The target is a Tat pathway signal sequence domain protein from Streptosporangiales, or possibly one domain of it. Its site is an exposed strand edge and the adjoining sheet face, rich in arginine and tyrosine.

Target sequence: MIKSLAGTVLVAAAATSLVAAPANASTAASTSVAATASKAAITARPQLIRTNASFGRCRNTCRVEVRIRNVSRKNLFDVKLNVRLTVNGRRAGTCYDYVGGIRARKVRHASCTVRTSTLNRLYNRYLDGYTGFRYRANTSVAYRYYR

Starting design, a 70-residue minibinder: NLAFGFAGNGNELYMEFDLDLNSEEVEILAERLGMTVEEVVKFAKEDPDEAFDKFQKVYMQIAEELEEAQ

Predicted structure:
């Protein structure tokens, strides 16, 4: 069995008091001690893929694009992308893309568009001058393979 | 052996399972799902498609909790 250091990160114990985030770094994307396991486990690299996410057009709908590189000698199958979008710290919706297979050492591009009434309202509030429009996406690429 | 993997942007949070081996990842899944480790392993072997989807949901919940704790 191939074990990943990320498994340690998923500890559900309520008594996680260890602070892993660097004190002098920006906290915009950092995790806090109150909710989670150590930062070392959070920064563990995936063993078989590397991903790079970016935004397309993001207004009253929001496109998210992910480049998925299979850095392994194994063929991956059932590769799929799930995206959760937040705007101004609020959940704005999700989207999904079924990618399929990525052969050893190949690259695939995935994308999906969040199209929700929540996102539309947040964008209209921005247009009316009530709020900013700070958007962020969390992506999850899932894959299967045979050892 | 069939294995699953998950990766996220920015944090590269990931989880890999070997259905034939016990690991801390399976214990975390078991707790989150309200199941024993043996039940999780059996679930993944008997219905790998549903297990794959359900495990990804748990993974995304954990990733969300990490970010909301900021």
């Amino acid at each position: 069995m191939i074990k990943s250091l990320a498994g340690t990160v998923l500890v559900a114990a309520a008594a996680t008091s260890l602070v892993a985030a660097p004190a002098n770094a920006s906290t915009a994307a950092s995790t806090s001690v109150a909710a989670t396991a150590s930062k070392a486990a959070i920064t563990a690299r995936p063993q078989l893929i590397r991903t790079n996410a970016s935004f397309g057009r993001c207004r009253n709908t929001c496109r998210v694009e992910v480049r998925i590189r299979n850095v392994s000698r194994k063929n991956l199958f059932d590769v799929k992308l799930n995206v959760r979008l937040t705007v101004n710290g609020r959940r704005a919706g999700t989207c999904y893309d079924y990618v399929g297979g990525i052969r050893a050492r190949k690259v695939r591009h995935a994308s999906c568009t969040v199209r929700t009434s929540t996102l539309n309202r947040l964008y209209n509030r921005y247009l009316d001058g009530y709020t900013g429009f700070r958007y962020r996406a969390n992506t999850s690429v899932a894959y299967r393979y045979y050892r | 052996n069939l294995a699953f993997g998950f990766a996220g942007n920015g944090n590269e949070l990931y989880m890999e399972f070997d259905l034939d081996l016990n690991s801390e990842e399976v214990e975390i899944l078991a707790e989150r799902l309200g199941m024993t480790v043996e039940e999780v392993v059996k679930f993944a072997k008997e219905d790998p498609d549903e297990a794959f989807d359900k495990f990804q949901k748990v993974y995304m919940q954990i990733a969300e909790e990490l970010e909301e704790a900021q």

All structures and effects on binding here are computed, not measured in a laboratory. Each mutant is made from and compared with the baseline, the best design so far. Substituted residues are the binder's, and the partners they touch are the target's.

## Mutant 1

In the binder's first strand, Ala3 and Ala7 form backbone hydrogen bonds with target Tyr145 and Val141, respectively. Is binding impaired by A3V with A7P?

Prediction: Yes, impaired. No reliable binding mode emerges. Proline lacks an amide hydrogen and probably disrupts strand pairing, though valine may contribute.

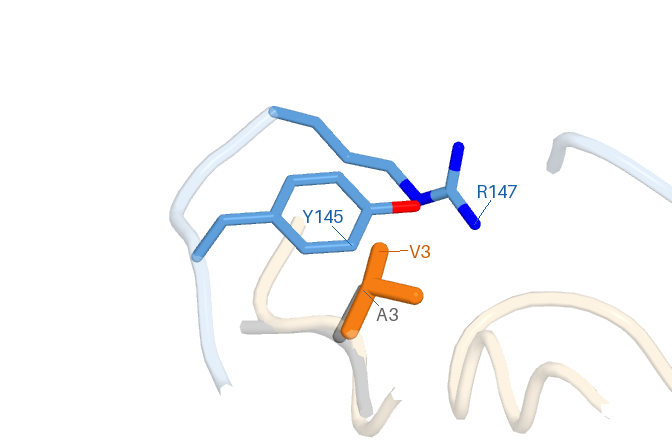
A3V beside target Tyr145 and Arg147, with the old side chain gray, the new one orange and target residues blue. Only one of the repeated predictions is pictured each time, with dashes for its possible hydrogen bonds; the description keeps to bonds found in a majority of the models.

## Mutant 2

Loop residue Glu12 grazes target Arg50, and second-strand Met15 grazes Leu10. Does E12G with M15V gain or lose affinity?

Prediction: It gains affinity and becomes the baseline. Neither new residue makes a lasting contact, but the binder shifts and its Gln61 hydrogen-bonds to target Arg84. The benefit may be indirect, since glycine suits turns and valine suits strands.

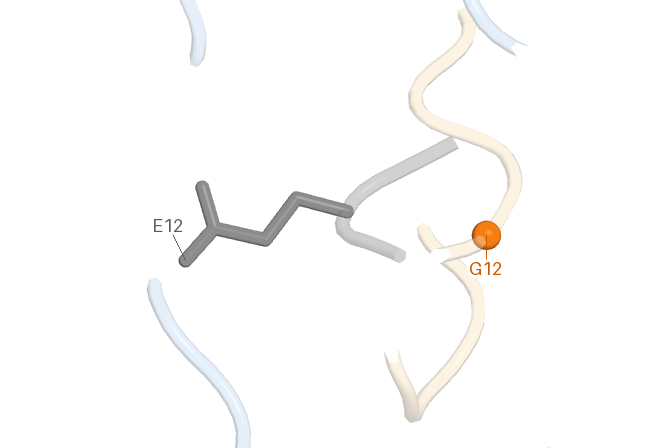
E12G, with no target residue near enough to draw.

## Mutant 3

First-strand Gly5 pairs with the backbone of target Tyr143. Is G5A likely to make the binder stickier?

Prediction: No, likely far less sticky. The binder cannot be placed with confidence, suggesting that the paired strands leave no room for even a methyl group here.

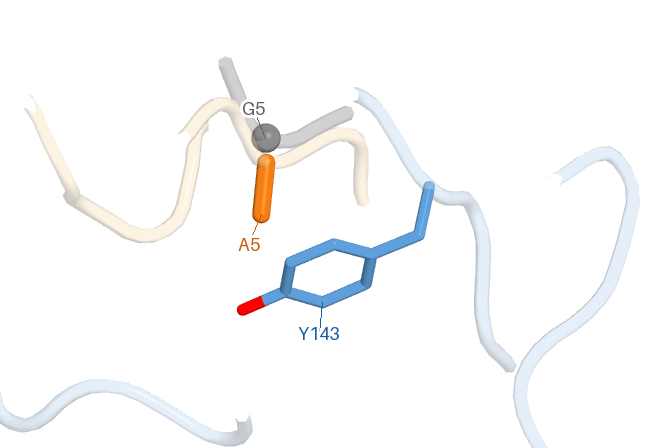
G5A beside target Tyr143.

## Mutant 4

In the third helix, Asp53 forms a salt bridge with target Lys80, while Leu66 has no regular partner. Is D53S with L66Y the better binder?

Prediction: No, worse. In a shifted pose, Ser53 hydrogen-bonds to Lys80 and Tyr66 rests against target Val33. These contacts may not repay the lost charge pairing.

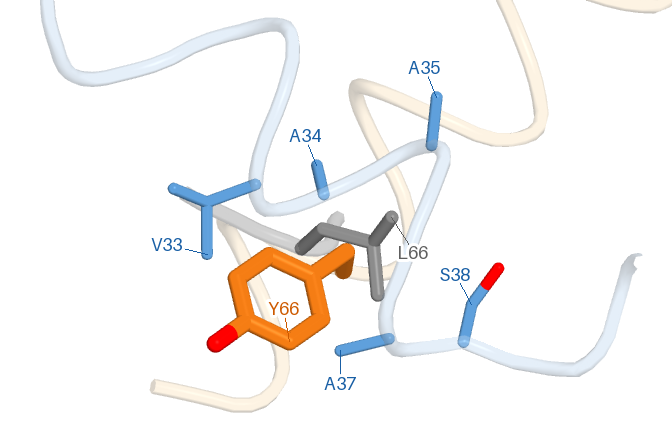
L66Y near target Val33, Ala34 and Ala35.

## Mutant 5

First-strand Leu2 nestles against target Phe77, Arg144 and Tyr146; third-helix Met60 covers Asn82, Val83, Arg84 and Ser140. Is L2F with M60Y a gain, a loss or neutral for binding?

Prediction: A large loss, with no dependable pose. Either rigid ring could crowd a spot that suits an aliphatic chain.

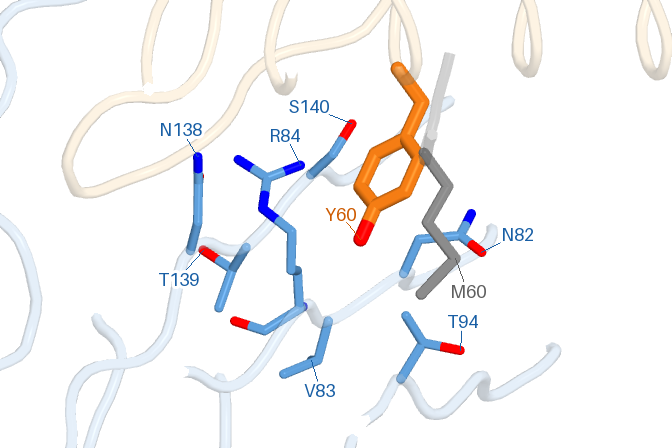
M60Y near target Asn82, Val83, Arg84 and Ser140.

## Mutant 6

Loop residue Asp18 forms a salt bridge with target Arg147. Is binding impaired by D18Q?

Prediction: Yes, severely, and the docking becomes uncertain. Glutamine is longer and uncharged, so it probably cannot secure this arginine as aspartate does.

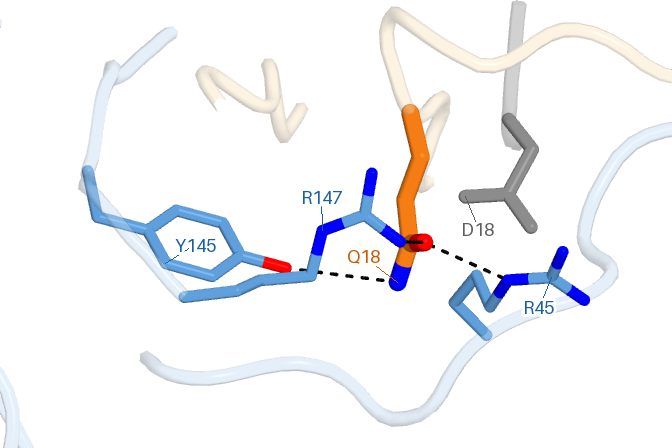
D18Q near target Arg45, Tyr145 and Arg147.

## Mutant 7

On the third helix, Gln56 hydrogen-bonds to target Asn82 and Ser140 and touches Ala142, while Ala63 has no stable contact. Does Q56W with A63V gain or lose affinity?

Prediction: It gains greatly, and both substitutions carry forward. Trp56 spreads over target Lys80, Asn82, Ser140, Val141 and Ala142, while Val63 only brushes Arg84 and Ser140. The binder shifts, and its Glu67 replaces Glu64 in a salt bridge to Arg84. Burying the broad indole ring is the likeliest benefit, though neither substitution is tested alone.

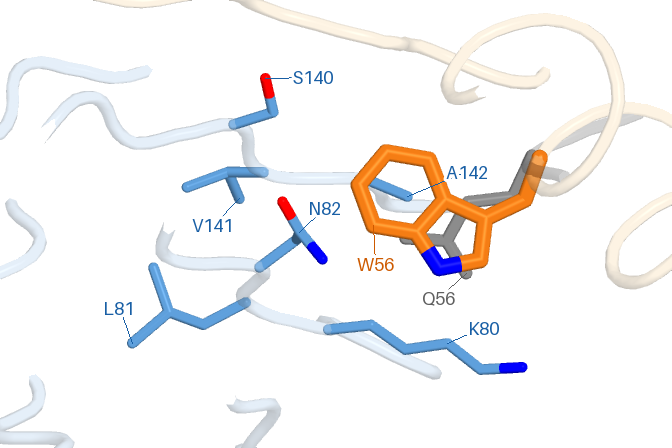
Q56W near target Lys80, Asn82, Ser140 and Ala142.

## Mutant 8

First-strand Ala3 pairs with and leans on target Tyr145, and helical Val63 skims Arg84 and Ser140. Is A3V with V63A likely to make the binder stickier?

Prediction: No, likely far less sticky, with no convincing complex. Earlier baselines dock with Ala63, so suspicion falls on branched Val3 crowding the strand edge.

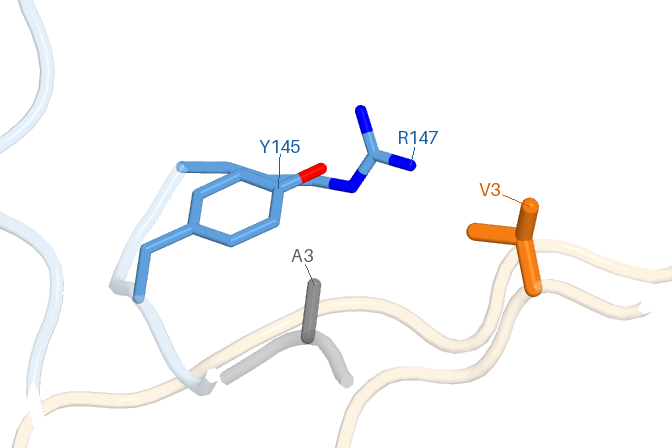
A3V beside target Tyr145 and Arg147.

## Mutant 9

Loop residue Asn11 has no consistent partner, and third-helix Glu64 lightly touches target Arg84 and Arg91. Is N11M with E64Q the better binder?

Prediction: No, far worse, and its placement is unresolved. Such sparse contacts explain little, though losing a negative charge near two arginines may matter.

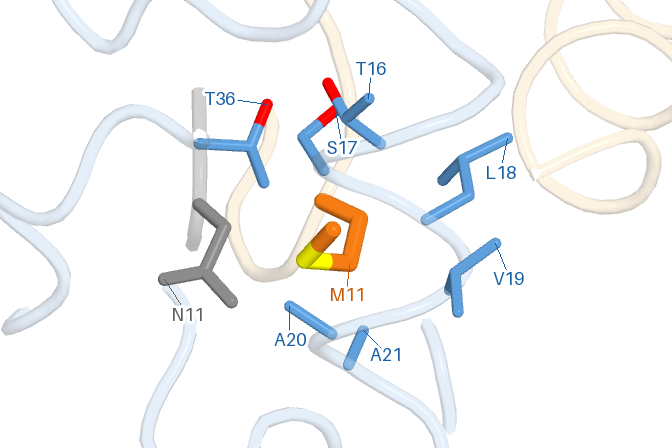
N11M near target Thr16 through Ala21.

## Mutant 10

First-helix Glu24 makes no lasting contact, and third-helix Tyr59 just reaches target Ser140. Is E24R with Y59N a gain, a loss or neutral?

Prediction: A large loss. Arg24 meets target Ala41, and Asn59 still grazes Ser140. The binder moves, parting its Phe52 from target Asp78 and its Trp56 from Val141. Tyr59 may have braced the helix, or added positive charge may suit this basic target poorly.

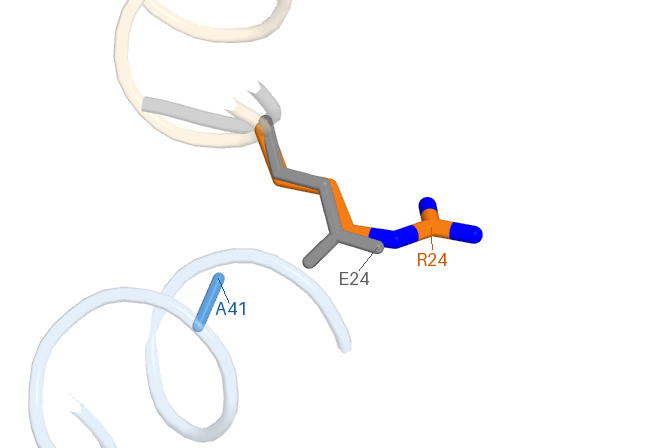
E24R beside target Ala41.

## Mutant 11

Second-strand Glu16 hydrogen-bonds to target Tyr145; third-helix Glu67 forms salt bridges with Arg84 and Arg91 and a hydrogen bond with Asn138. Is binding impaired by E16D with E67F?

Prediction: Yes, badly, leaving no trustworthy pose. Phenylalanine cannot replace those polar links, a plausible cause, although the shorter Asp16 may share the blame.

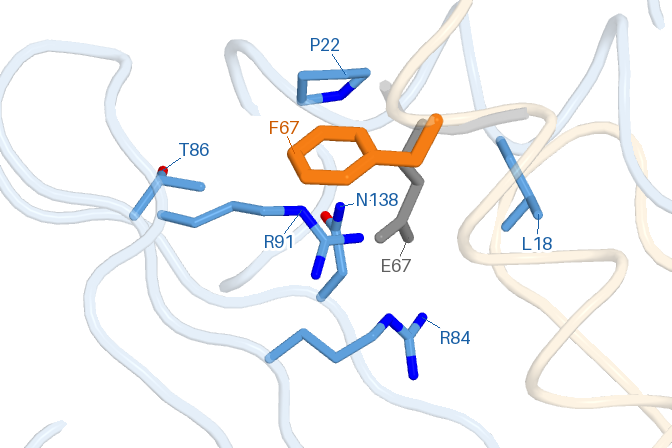
E67F near target Arg84, Arg91 and Asn138.

## Mutant 12

First-strand Phe4 and third-helix Phe52 both press on target Arg144, and Phe52 also contacts Asp78, Lys80, Ala142 and Tyr143. Does F4W with F52R gain or lose affinity?

Prediction: It loses heavily, and no clear arrangement forms. Arg52 would probably be repelled by Lys80 and Arg144, and Trp4 may be too bulky.

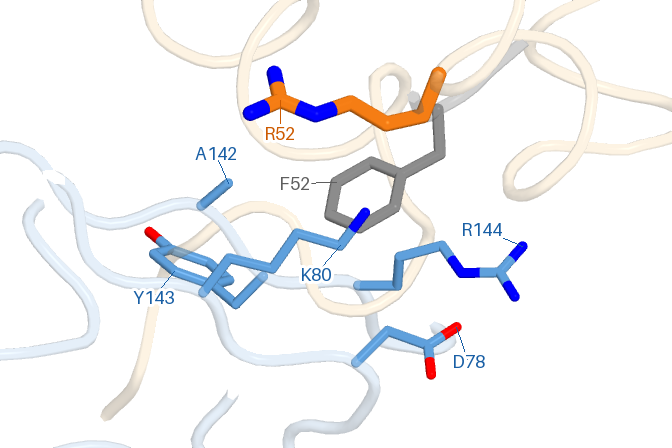
F52R near target Asp78, Lys80 and Arg144.

## Mutant 13

First-strand Gly8 skims target Gln47, Thr139 and Ser140, while second-strand Glu16 hydrogen-bonds to Tyr145. Is G8S with E16P likely to make the binder stickier?

Prediction: Yes, likely stickier, and this becomes the baseline. In an adjusted pose, Ser8 touches and hydrogen-bonds to Ser140, while Pro16 gives up the Tyr145 bond and grazes target Arg45. The new hydroxyl may outweigh that loss, or proline may usefully stiffen the backbone.

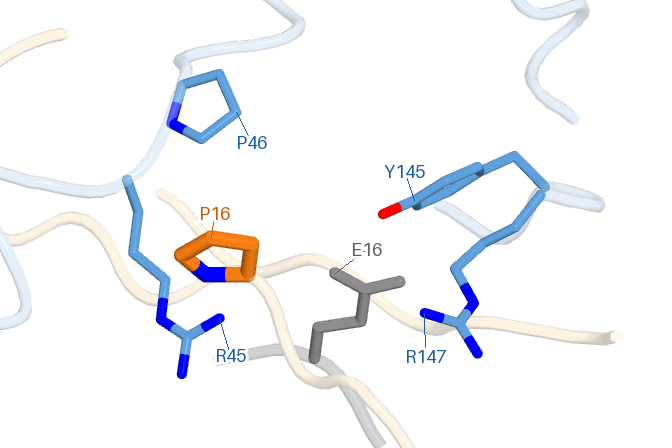
E16P near target Arg45, Pro46, Tyr145 and Arg147.

## Mutant 14

In the third helix, Phe52 sits among target Asp78, Lys80, Ala142, Tyr143 and Arg144, and Glu64 leans on Arg84. Is F52Y with E64P the better binder?

Prediction: No, far worse. Tyr52 adds hydrogen bonds to the target backbone and Pro64 still touches Arg84, but the binder shifts, losing contacts including its Ser8 bond to Ser140. Proline probably distorts the helix, though accommodating the tyrosine hydroxyl could also be costly.

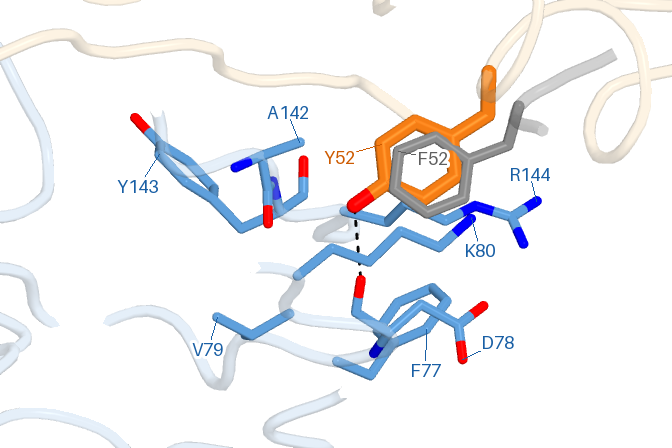
F52Y near target Asp78, Ala142 and Tyr143.

## Mutant 15

Loop residue Gly12 has no steady partner, while helical Trp56 covers target Lys80, Asn82 and Ser140 through Ala142. Is G12E with W56N a gain, a loss or neutral?

Prediction: A large loss, without a credible docking. Asparagine is presumably too small to cover that patch, and restoring Glu12 may strain the turn.

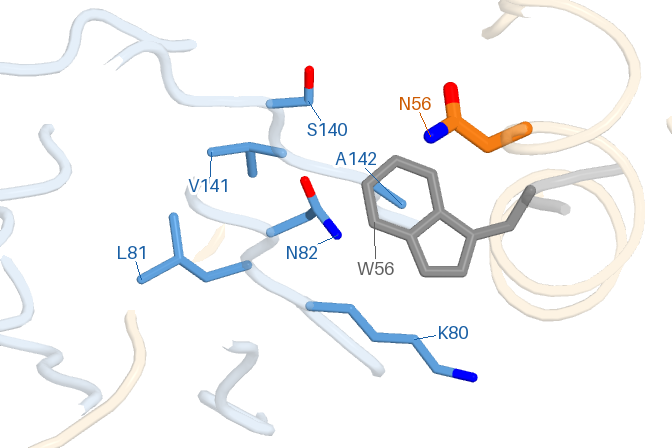
W56N near target Lys80, Asn82, Ser140 and Ala142.

## Mutant 16

First-strand Leu2 lies against target Phe77, Arg144 and Tyr146, and helical Asp53 pairs with Lys80. Is binding impaired by L2N with D53I?

Prediction: Yes, strongly, and the binder finds no definite position. Both swaps look mismatched: a polar amide faces aromatic rings, and a hydrocarbon faces lysine's charge.

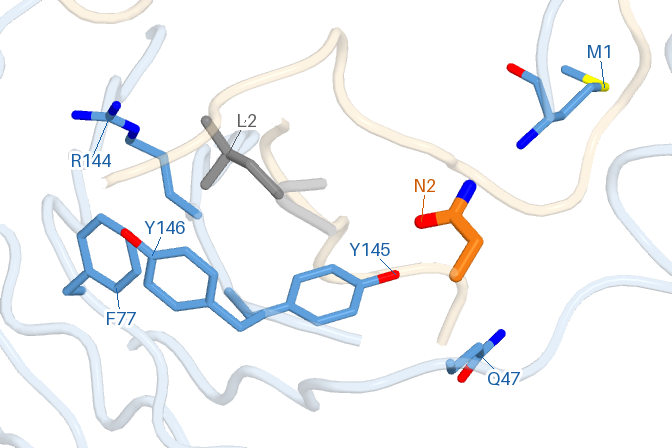
L2N near target Phe77, Arg144 and Tyr146.

## Mutant 17

First-strand Gly5 pairs with target Tyr143, and helical Glu67 engages Arg84 and Asn138. Does G5Y with E67R gain or lose affinity?

Prediction: It loses a great deal, with no reliable pose. Tyrosine is unlikely to fit where alanine fares poorly, and Arg67 would face a like charge.

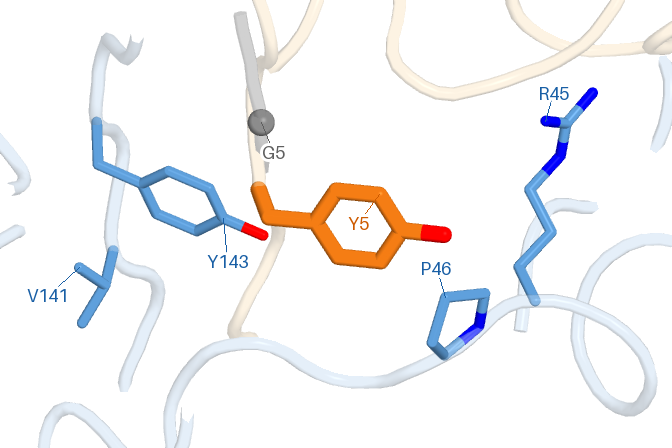
G5Y near target Val141 and Tyr143.

## Mutant 18

Second-strand Pro16 brushes target Arg45; third-helix Asp49 forms a salt bridge with Arg144 but lies near the like-charged Asp78. Is P16Y with D49Q likely to make the binder stickier?

Prediction: No, likely much less sticky, and the complex is poorly defined. Losing the bridge may cost more than easing the repulsion saves, and Tyr16 could add crowding.

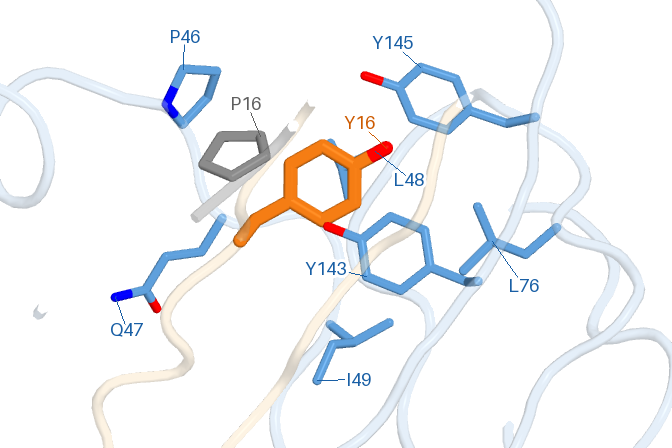
P16Y near target Pro46, Gln47, Tyr143 and Tyr145.

## Mutant 19

First-helix Glu25 forms a salt bridge with target Arg45. Is E25I the better binder?

Prediction: Yes, better, and it is kept. Ile25 has no lasting target contact, but the binder resettles, and its Asn1 and Leu2 gain hydrogen bonds to target Arg147 while Leu2 leaves Arg144 and Met60 leaves Arg84. Releasing the bridge may allow better seating, though the contacts do not settle why.

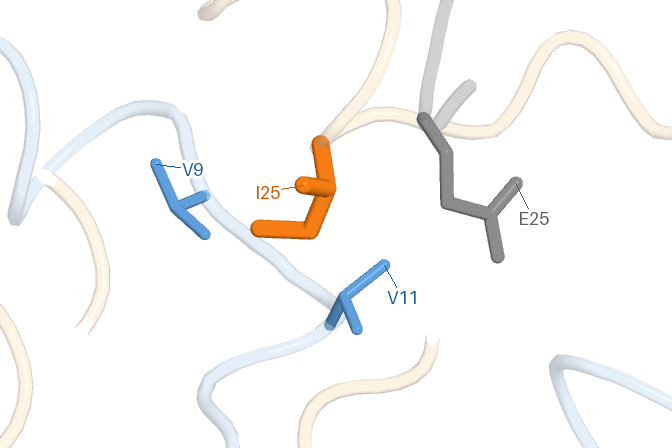
E25I near target Val9 and Val11.

## What the target wants

Mutant 19 is the best design overall, predicted to bind far better than the start. It carries G8S, E12G, M15V, E16P, E25I, Q56W and A63V.

Final sequence: NLAFGFASNGNGLYVPFDLDLNSEIVEILAERLGMTVEEVVKFAKEDPDEAFDKFWKVYMQIVEELEEAQ

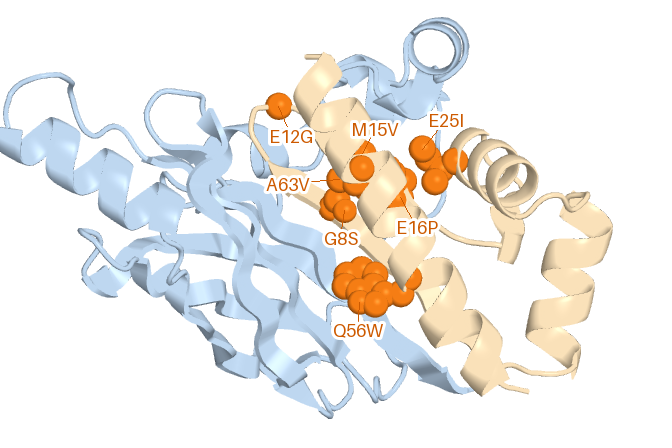
The final complex, with the target pale blue, the binder pale orange and side chains that differ from the start as orange spheres.

The predictions favor a binder strand paired along target Thr139 to Arg147, with glycine at position 5, small alanines at 3 and 7, aliphatic Leu2 against target Phe77 and Tyr146, and Ser8 bonded to Ser140. On the binder's third helix, they favor aromatic Phe52 and Trp56 covering the sheet around target Ala142.

Around this core, they favor binder acids facing target bases: Asp49 with Arg144, Asp53 with Lys80, Glu67 with Arg84 and Glu68 with Arg91. The loop near target Arg147 should stay acidic too, retaining Asp18, although Asp20 makes the final bridge.

They disfavor added bulk at binder positions 3 and 5, proline in the pairing strand or contact helix, polar replacements for the hydrophobic anchors, and positive charge facing the basic site. Most of these lessons come from paired substitutions, so individual contributions remain inferences.